Antibody variants against a Sphingomonas DUF3597 protein

The surface this antibody Fv covers on the Sphingomonas DUF3597 domain-containing protein is mostly helical, with a little loop at its edges. Glutamates lie among isoleucines and leucines, along with serines and a few basic residues.

Target sequence: MSNPNSSEDSSFQHDANPRPDAQGQAALLLIESLIHSLIDNGALTKAQAIEAIESASEVKEESASENKESKTVLRRSLALLEQMQISIESKEGRYDTA

Starting heavy and light chains: VH: QVQLQESGPGLVKPSETLSLTCTVSGFSVFLRSGHWVRQAPGKGLEWLGVIDTEENTYYNTPFTSRLTISVDTSKNQFSLKLSSVTAADTAVYYCARSYFTRLDHWGQGTLVTVSS VL: EIVLTQSPDFQSVTPKEKVTITCRASQSVGTFLHWYQQKPDQSPKLLIKHASLLHSGIPSRFSGSGSGTDFTLTINSLEAEDAATYYCQQSFSNPWTFGQGTKLEIK

Folding the sequences together gives this model.
Amino acid sequence: MSNPNSSEDSSFQHDANPRPDAQGQAALLLIESLIHSLIDNGALTKAQAIEAIESASEVKEESASENKESKTVLRRSLALLEQMQISIESKEGRYDTA
Amino acid sequence: QVQLQESGPGLVKPSETLSLTCTVSGFSVFLRSGHWVRQAPGKGLEWLGVIDTEENTYYNTPFTSRLTISVDTSKNQFSLKLSSVTAADTAVYYCARSYFTRLDHWGQGTLVTVSS
Amino acid sequence: EIVLTQSPDFQSVTPKEKVTITCRASQSVGTFLHWYQQKPDQSPKLLIKHASLLHSGIPSRFSGSGSGTDFTLTINSLEAEDAATYYCQQSFSNPWTFGQGTKLEIK
Repeated sequence: MSNPNSSEDSSFQHDANPRPDAQGQAALLLIESLIHSLIDNGALTKAQAIEAIESASEVKEESASENKESKTVLRRSLALLEQMQISIESKEGRYDTA
Repeated sequence: QVQLQESGPGLVKPSETLSLTCTVSGFSVFLRSGHWVRQAPGKGLEWLGVIDTEENTYYNTPFTSRLTISVDTSKNQFSLKLSSVTAADTAVYYCARSYFTRLDHWGQGTLVTVSS
Repeated sequence: EIVLTQSPDFQSVTPKEKVTITCRASQSVGTFLHWYQQKPDQSPKLLIKHASLLHSGIPSRFSGSGSGTDFTLTINSLEAEDAATYYCQQSFSNPWTFGQGTKLEIK
């Protein structure tokens, strides 16, 4: 039986995953589309794309530590970067490992 | 600097509950998942389970009825309780964090012996 | 659950030689396969992430390859400090699983 631990969430005004604003949505879609296109045409390897995403995660954690950024917004940002990495890893094609 | 440290009793009597705490620094348990892995003497690594950043837990199949993993974000800790232990539960217990689906930092491990 | 089978279980190797360890998954794990090194009386240490990416601080004599079900860890010029047990681990699905380990000793 899995543990149904549901400690009270003190961030209920931040309870919902904050949706990216229009600029953020456009940026995420464009970047993900660009990464897939670059991998498809061989200009970027899967490994390079993954490293770029991990670097972005490290920068985000550092900048959030320096700012008064909501922990919930930080968690969502990191989850979005992980989702993008998973999308890249799931793609099959010409960059299969040699 | 990311660090994880296991703490708890090194000796547990059969049929009792093994209880361990992982204290972390250099990251928040709110932002990264915490895992428990064990290694019986002379044996390989065995994944026990995880508590994710939304406090959902997933346990390895043999442990679903005996294992509880929990988190205390205010103390930056996550914990393991394994009930009804036997000699087969004697092992070194490691806590670890996952980062992009791999275990990139591990505690030093603590030996727990189950003996009368 | 996904079973990872490593080969060989044990290998005694001369310094400077190339060492190859394999890991075979019972079903595809994509590139969600990672390699760990464990020296005697120490914690495991992440070596290779996502099948082929070298973790920060790991010497370049280590490399990994593969995807799907067949994976290889290579040590190109074995050094004495590489005597350890090596584990593959999949993170494709719960429960996460480890291979049984491959112990390397130096002749």

All structures and binding changes here come from computer prediction, and none is a laboratory measurement. Residues are numbered sequentially along each chain, not by an antibody scheme, and those marked heavy or light belong to the binder. Each step is compared with the parent sequence, the best design up to that point.

1. Light Phe32 in CDR-L1 rests against target Glu89, so what comes of changing phenylalanine 32 to arginine? Predicted binding is reduced, and the parent sequence stays. The variant cannot be placed reliably on the target, so no contacts explain why a positive charge fails to help beside a glutamate.

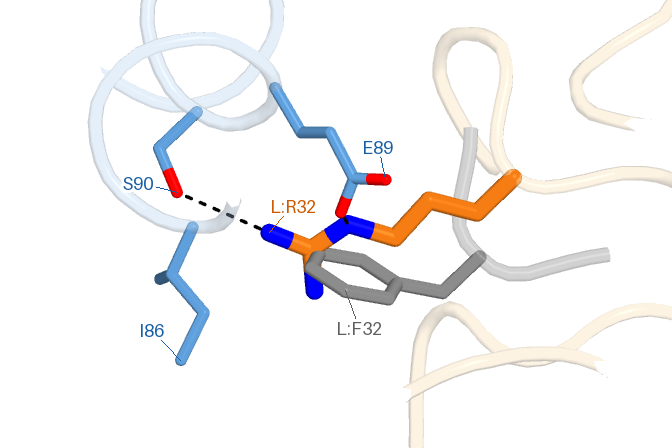
Light phenylalanine 32 to arginine, with the old side chain gray, the new one orange, and target Ile86, Glu89 and Ser90 blue. These views use one predicted model apiece and draw its polar contacts as dashes; the text counts only contacts that most of the models share.

2. What about light glycine 30 to valine, at a CDR-L1 position with no consistent target contact? This ranks far better and becomes the parent sequence. The valine lies against target Ser90, light Thr31 settles against target Glu89, and heavy Thr101 gains a backbone hydrogen bond to target Glu82 and contact with Ile86. Valine adds surface and restricts the backbone, which may steady the wider interface.

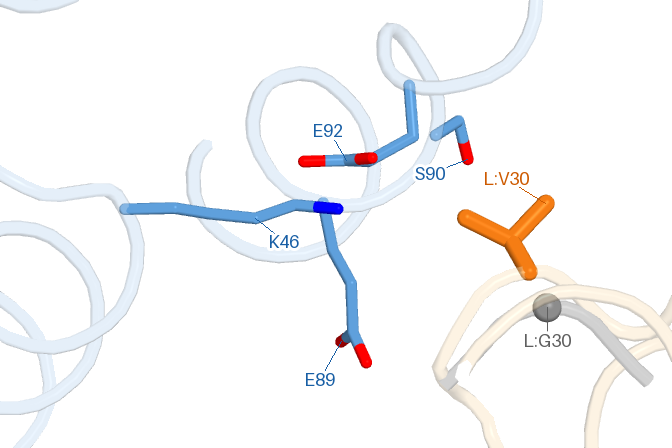
Light glycine 30 to valine, with target Lys46, Glu89, Ser90 and Glu92.

3. Heavy Phe100 in CDR-H3 sits among target Ile53, Glu54, Ser57, Leu81, Glu82 and Gln85. How does phenylalanine 100 to methionine fare? It is expected to hurt greatly and is dropped. No dependable arrangement of the complex emerges, but a flexible chain plausibly fills this space between helices less well than a flat ring.

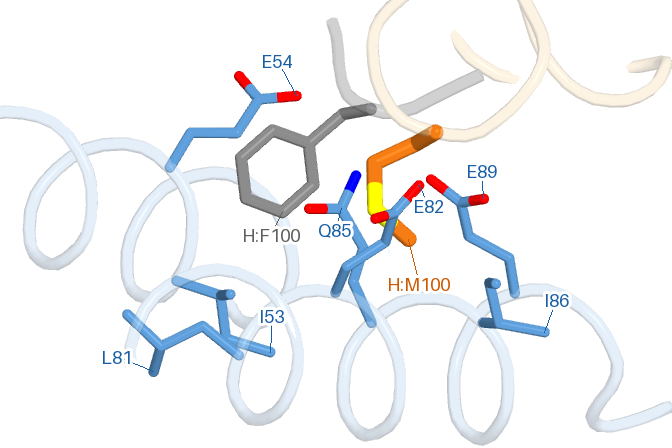
Heavy phenylalanine 100 to methionine, with target Ile53, Glu54, Leu81, Glu82 and Gln85.

4. In CDR-L2, light Leu53 touches target Ala47 and Ile50. What follows from leucine 53 to arginine? The variant ranks worse, so leucine stays. Arginine forms a salt bridge with target Glu54, but the hydrogen bond from light His50 to target Glu89 disappears. The new charge pair apparently cannot repay that loss and the loss of leucine's nonpolar contacts.

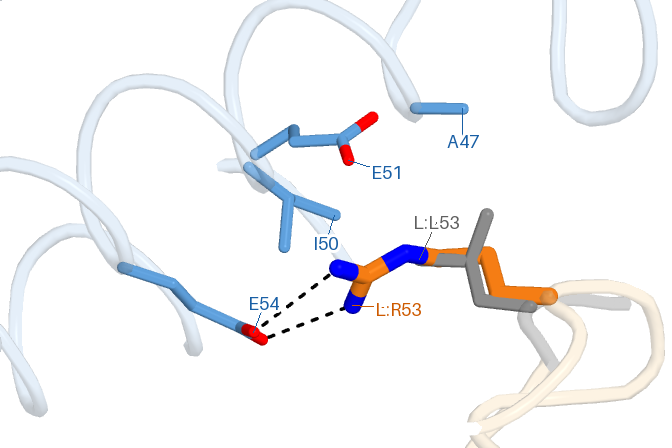
Light leucine 53 to arginine, with target Ala47, Ile50, Glu51 and Glu54.

5. Light Phe32 now lies across target Ile86, Glu89 and Ser90. What does phenylalanine 32 to tryptophan do? Predicted binding is sharply reduced, and the substitution is discarded. The modelled placement is too uncertain to read contacts from, though the larger ring may simply not fit.

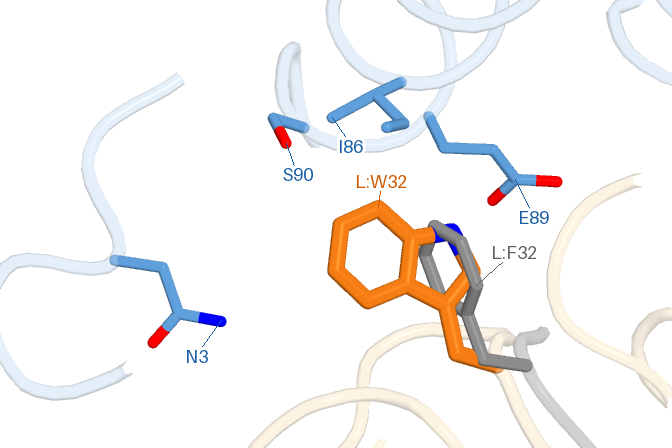
Light phenylalanine 32 to tryptophan, with target Asn3, Ile86, Glu89 and Ser90.

6. Heavy Thr101 in CDR-H3 touches target Ile86 and makes a backbone hydrogen bond to Glu82. How does threonine 101 to lysine compare? Predicted binding is essentially unchanged, and threonine is retained. Lysine still meets target Ile86, although the bond to Glu82 goes, as does one from heavy Arg32 to target Ser57. Its hydrocarbon stem probably replaces threonine's packing well enough.

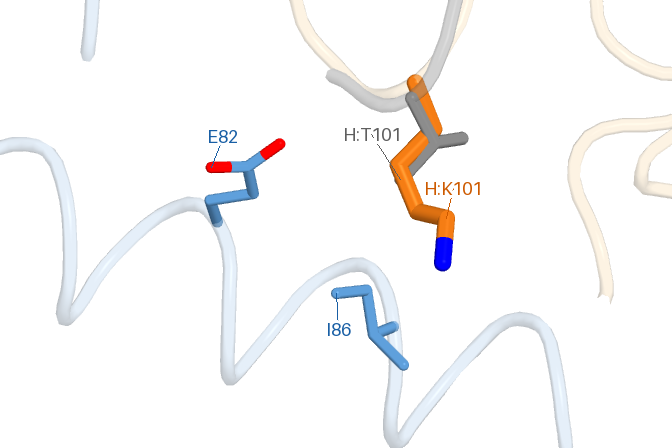
Heavy threonine 101 to lysine, with target Glu82 and Ile86.

7. Light Phe92 in CDR-L3 has no lasting contact with the target. What is the effect of phenylalanine 92 to arginine? Predicted binding is improved, and the substitution joins light Val30 in the parent sequence. The binder shifts, arginine hydrogen-bonds to target Ser90, and light Ser28 gains a hydrogen bond to target Glu92. A long, positive side chain may suit this acidic stretch.

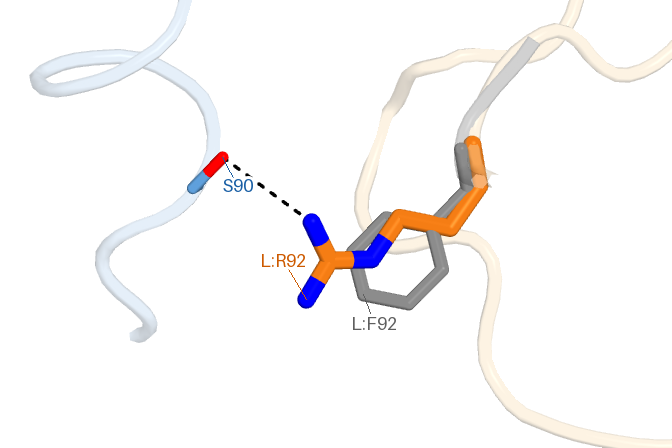
Light phenylalanine 92 to arginine, with target Ser90.

8. Light Lys49, a framework residue, forms a salt bridge with target Glu54. Where does lysine 49 to glutamate rank? It ranks worse, and lysine remains. The new glutamate sits close to target Glu54, and repulsion between them likely outweighs the hydrogen bonds gained from heavy Tyr99 to target Ser57 and from light His50 to target Glu54.

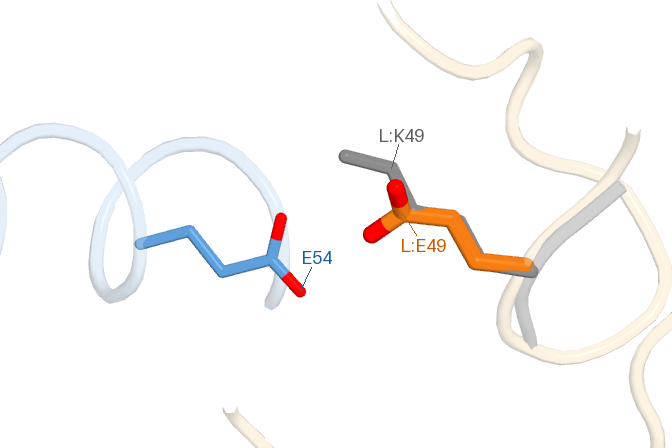
Light lysine 49 to glutamate, with target Glu54.

9. With light Arg92 hydrogen-bonded to target Ser90, what happens on changing arginine 92 to leucine? This step is expected to hurt badly and is not kept. Leucine finds no regular partner, and light Ser28 and Val30 both lose hold of target Glu92. The residue here seems to influence how neighbouring CDR-L1 meets the target loop.

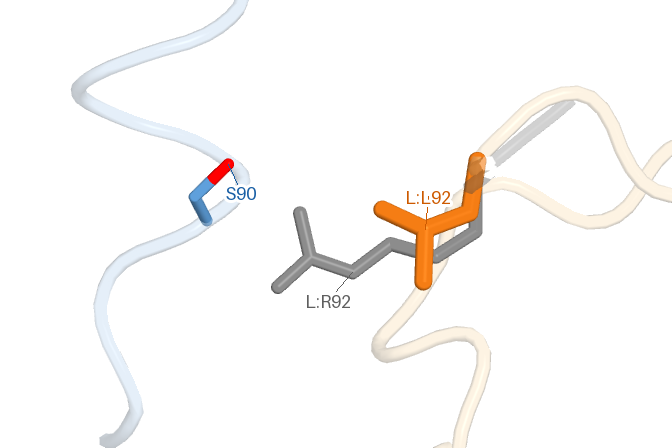
Light arginine 92 to leucine, with target Ser90.

10. What of light phenylalanine 32 to tyrosine, which adds a hydroxyl to the ring covering target Ile86, Glu89 and Ser90? It ranks far worse, leaving the parent sequence in place. Tyrosine still touches target Ile86 and Glu89 and hydrogen-bonds to the Ile86 backbone. However, the binder moves, separating heavy Thr101 from target Ile86, and light Ser28 and Val30 from target Glu92. Accommodating the hydroxyl appears to cost more than its bond returns.

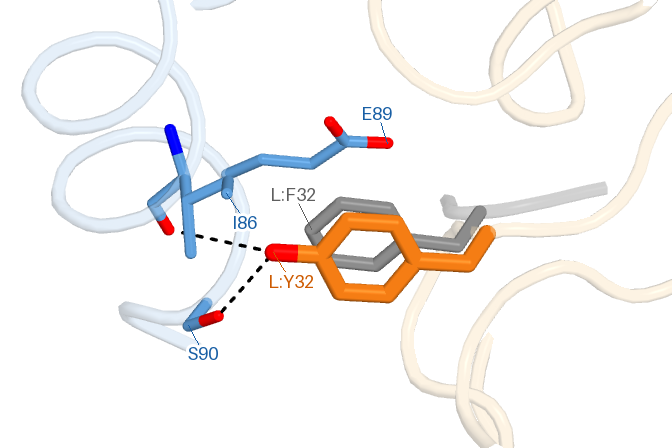
Light phenylalanine 32 to tyrosine, with target Ile86, Glu89 and Ser90.

11. And light phenylalanine 32 to leucine, which offers those same target residues a smaller nonpolar group? Predicted binding is reduced, so phenylalanine stays. Leucine reaches only target Glu89, the binder shifts, and light Ser28 and Val30 part from target Glu92. Leucine is probably too small to span the patch the ring covers.

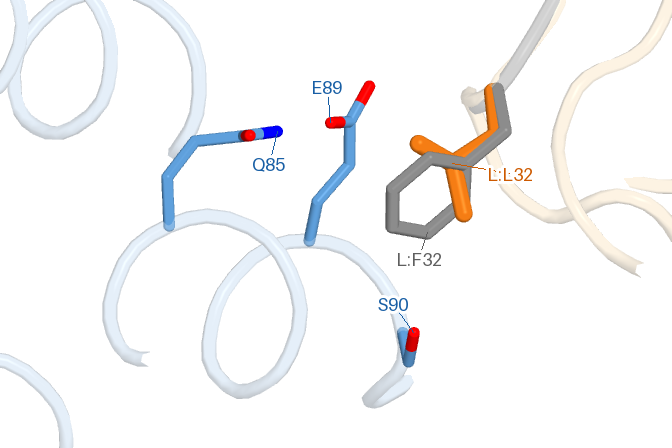
Light phenylalanine 32 to leucine, with the old binder overlaid on the new pose beside target Gln85, Glu89 and Ser90.

12. How does light arginine 92 to lysine fare, keeping the charge but replacing the group that bonds to target Ser90? The two rank about the same, and arginine is carried on. Lysine makes no persistent contact and light Leu53 loses touch with target Ile50, but the contacts with target Glu92 survive. This suggests that charge and length matter more here than the hydrogen bond.

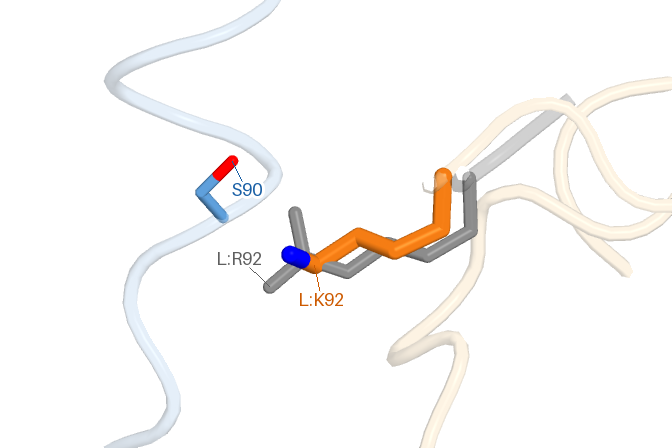
Light arginine 92 to lysine, with target Ser90.

13. Light His50 in CDR-L2 nestles against target Ile50 and Glu89, hydrogen-bonding to the latter. What does histidine 50 to arginine bring? Predicted binding is greatly reduced, and histidine is kept. Arginine makes a salt bridge with target Glu89 and a hydrogen bond to Gln85, yet light Phe32 comes off target Ser90 and light Leu53 off target Ile50. The longer side chain may disturb its neighbours' fit.

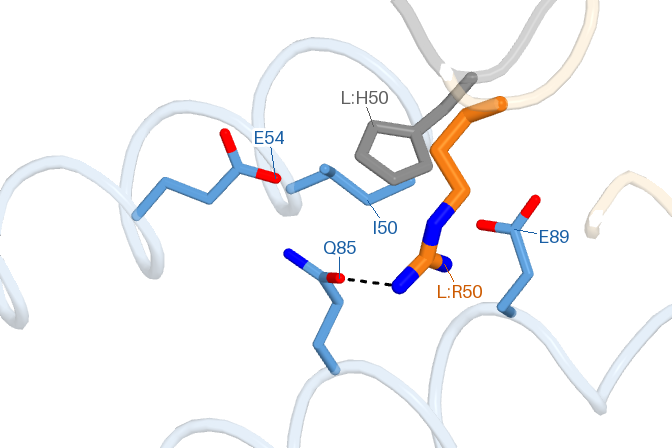
Light histidine 50 to arginine, with target Ile50, Glu54, Gln85 and Glu89.

14. What if the partner of target Ser90 becomes short and polar, through light arginine 92 to threonine? The substitution is expected to hurt and is set aside. Threonine has no stable target contact, and light Ser28 and Val30 let go of target Glu92. Polarity alone seems unable to stand in for a long, positive side chain.

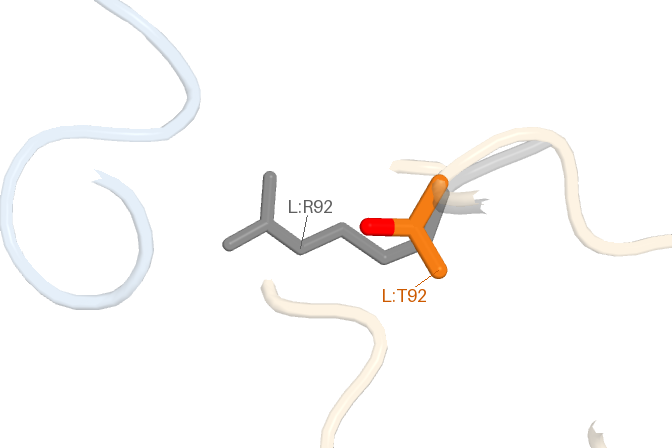
Light arginine 92 to threonine, with the old binder overlaid on the new pose and no target residue near enough to draw.

15. Heavy Arg32 in CDR-H1 forms a salt bridge with target Glu61. What results from arginine 32 to lysine? It ranks better and is adopted. The bridge persists, while heavy Tyr99 comes to rest on target Ser57 and Leu78 and hydrogen-bonds to the Leu78 backbone. Heavy Phe100 gives up target Ser57. The slimmer lysine perhaps leaves room for CDR-H3 to settle more favourably.

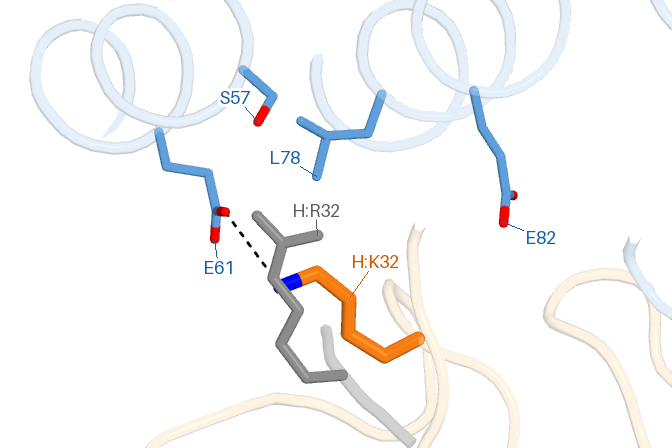
Heavy arginine 32 to lysine, with target Ser57, Glu61, Leu78 and Glu82.

The best design overall combines light glycine 30 to valine, light phenylalanine 92 to arginine and heavy arginine 32 to lysine. It ranks far better than the start, and its interface is predicted with confidence.

Final heavy and light chains: VH: QVQLQESGPGLVKPSETLSLTCTVSGFSVFLKSGHWVRQAPGKGLEWLGVIDTEENTYYNTPFTSRLTISVDTSKNQFSLKLSSVTAADTAVYYCARSYFTRLDHWGQGTLVTVSS VL: EIVLTQSPDFQSVTPKEKVTITCRASQSVVTFLHWYQQKPDQSPKLLIKHASLLHSGIPSRFSGSGSGTDFTLTINSLEAEDAATYYCQQSRSNPWTFGQGTKLEIK

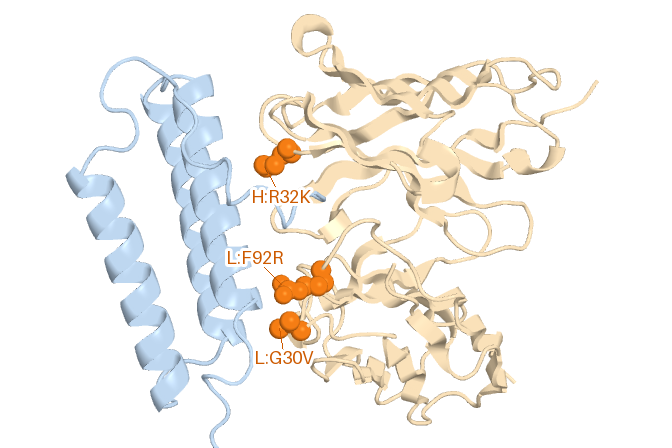
The whole final complex, with the target pale blue, the binder pale orange and the side chains that differ from the start as orange spheres.

What, then, does this target want from a binder? The predictions favour phenylalanine at heavy 100, against target Ile53 and Leu81, and at light 32, across target Ile86, Glu89 and Ser90. Around these rings they favour valine at light 30 by the target loop, histidine at light 50 against target Glu89, and leucine at light 53 on target Ala47 and Ile50. Positive charge is preferred in particular places: lysine at light 49 for target Glu54, lysine at heavy 32 for target Glu61, and arginine or lysine at light 92. Heavy 101 tolerates either threonine or lysine.

The predictions argue against replacing either phenylalanine, even with a similar residue, against an acid facing target Glu54, and against uncharged residues at light 92. They also discourage adding arginine merely because the surface is rich in glutamate: at light 50 and 53, a new salt bridge comes with lost packing and weaker predicted binding.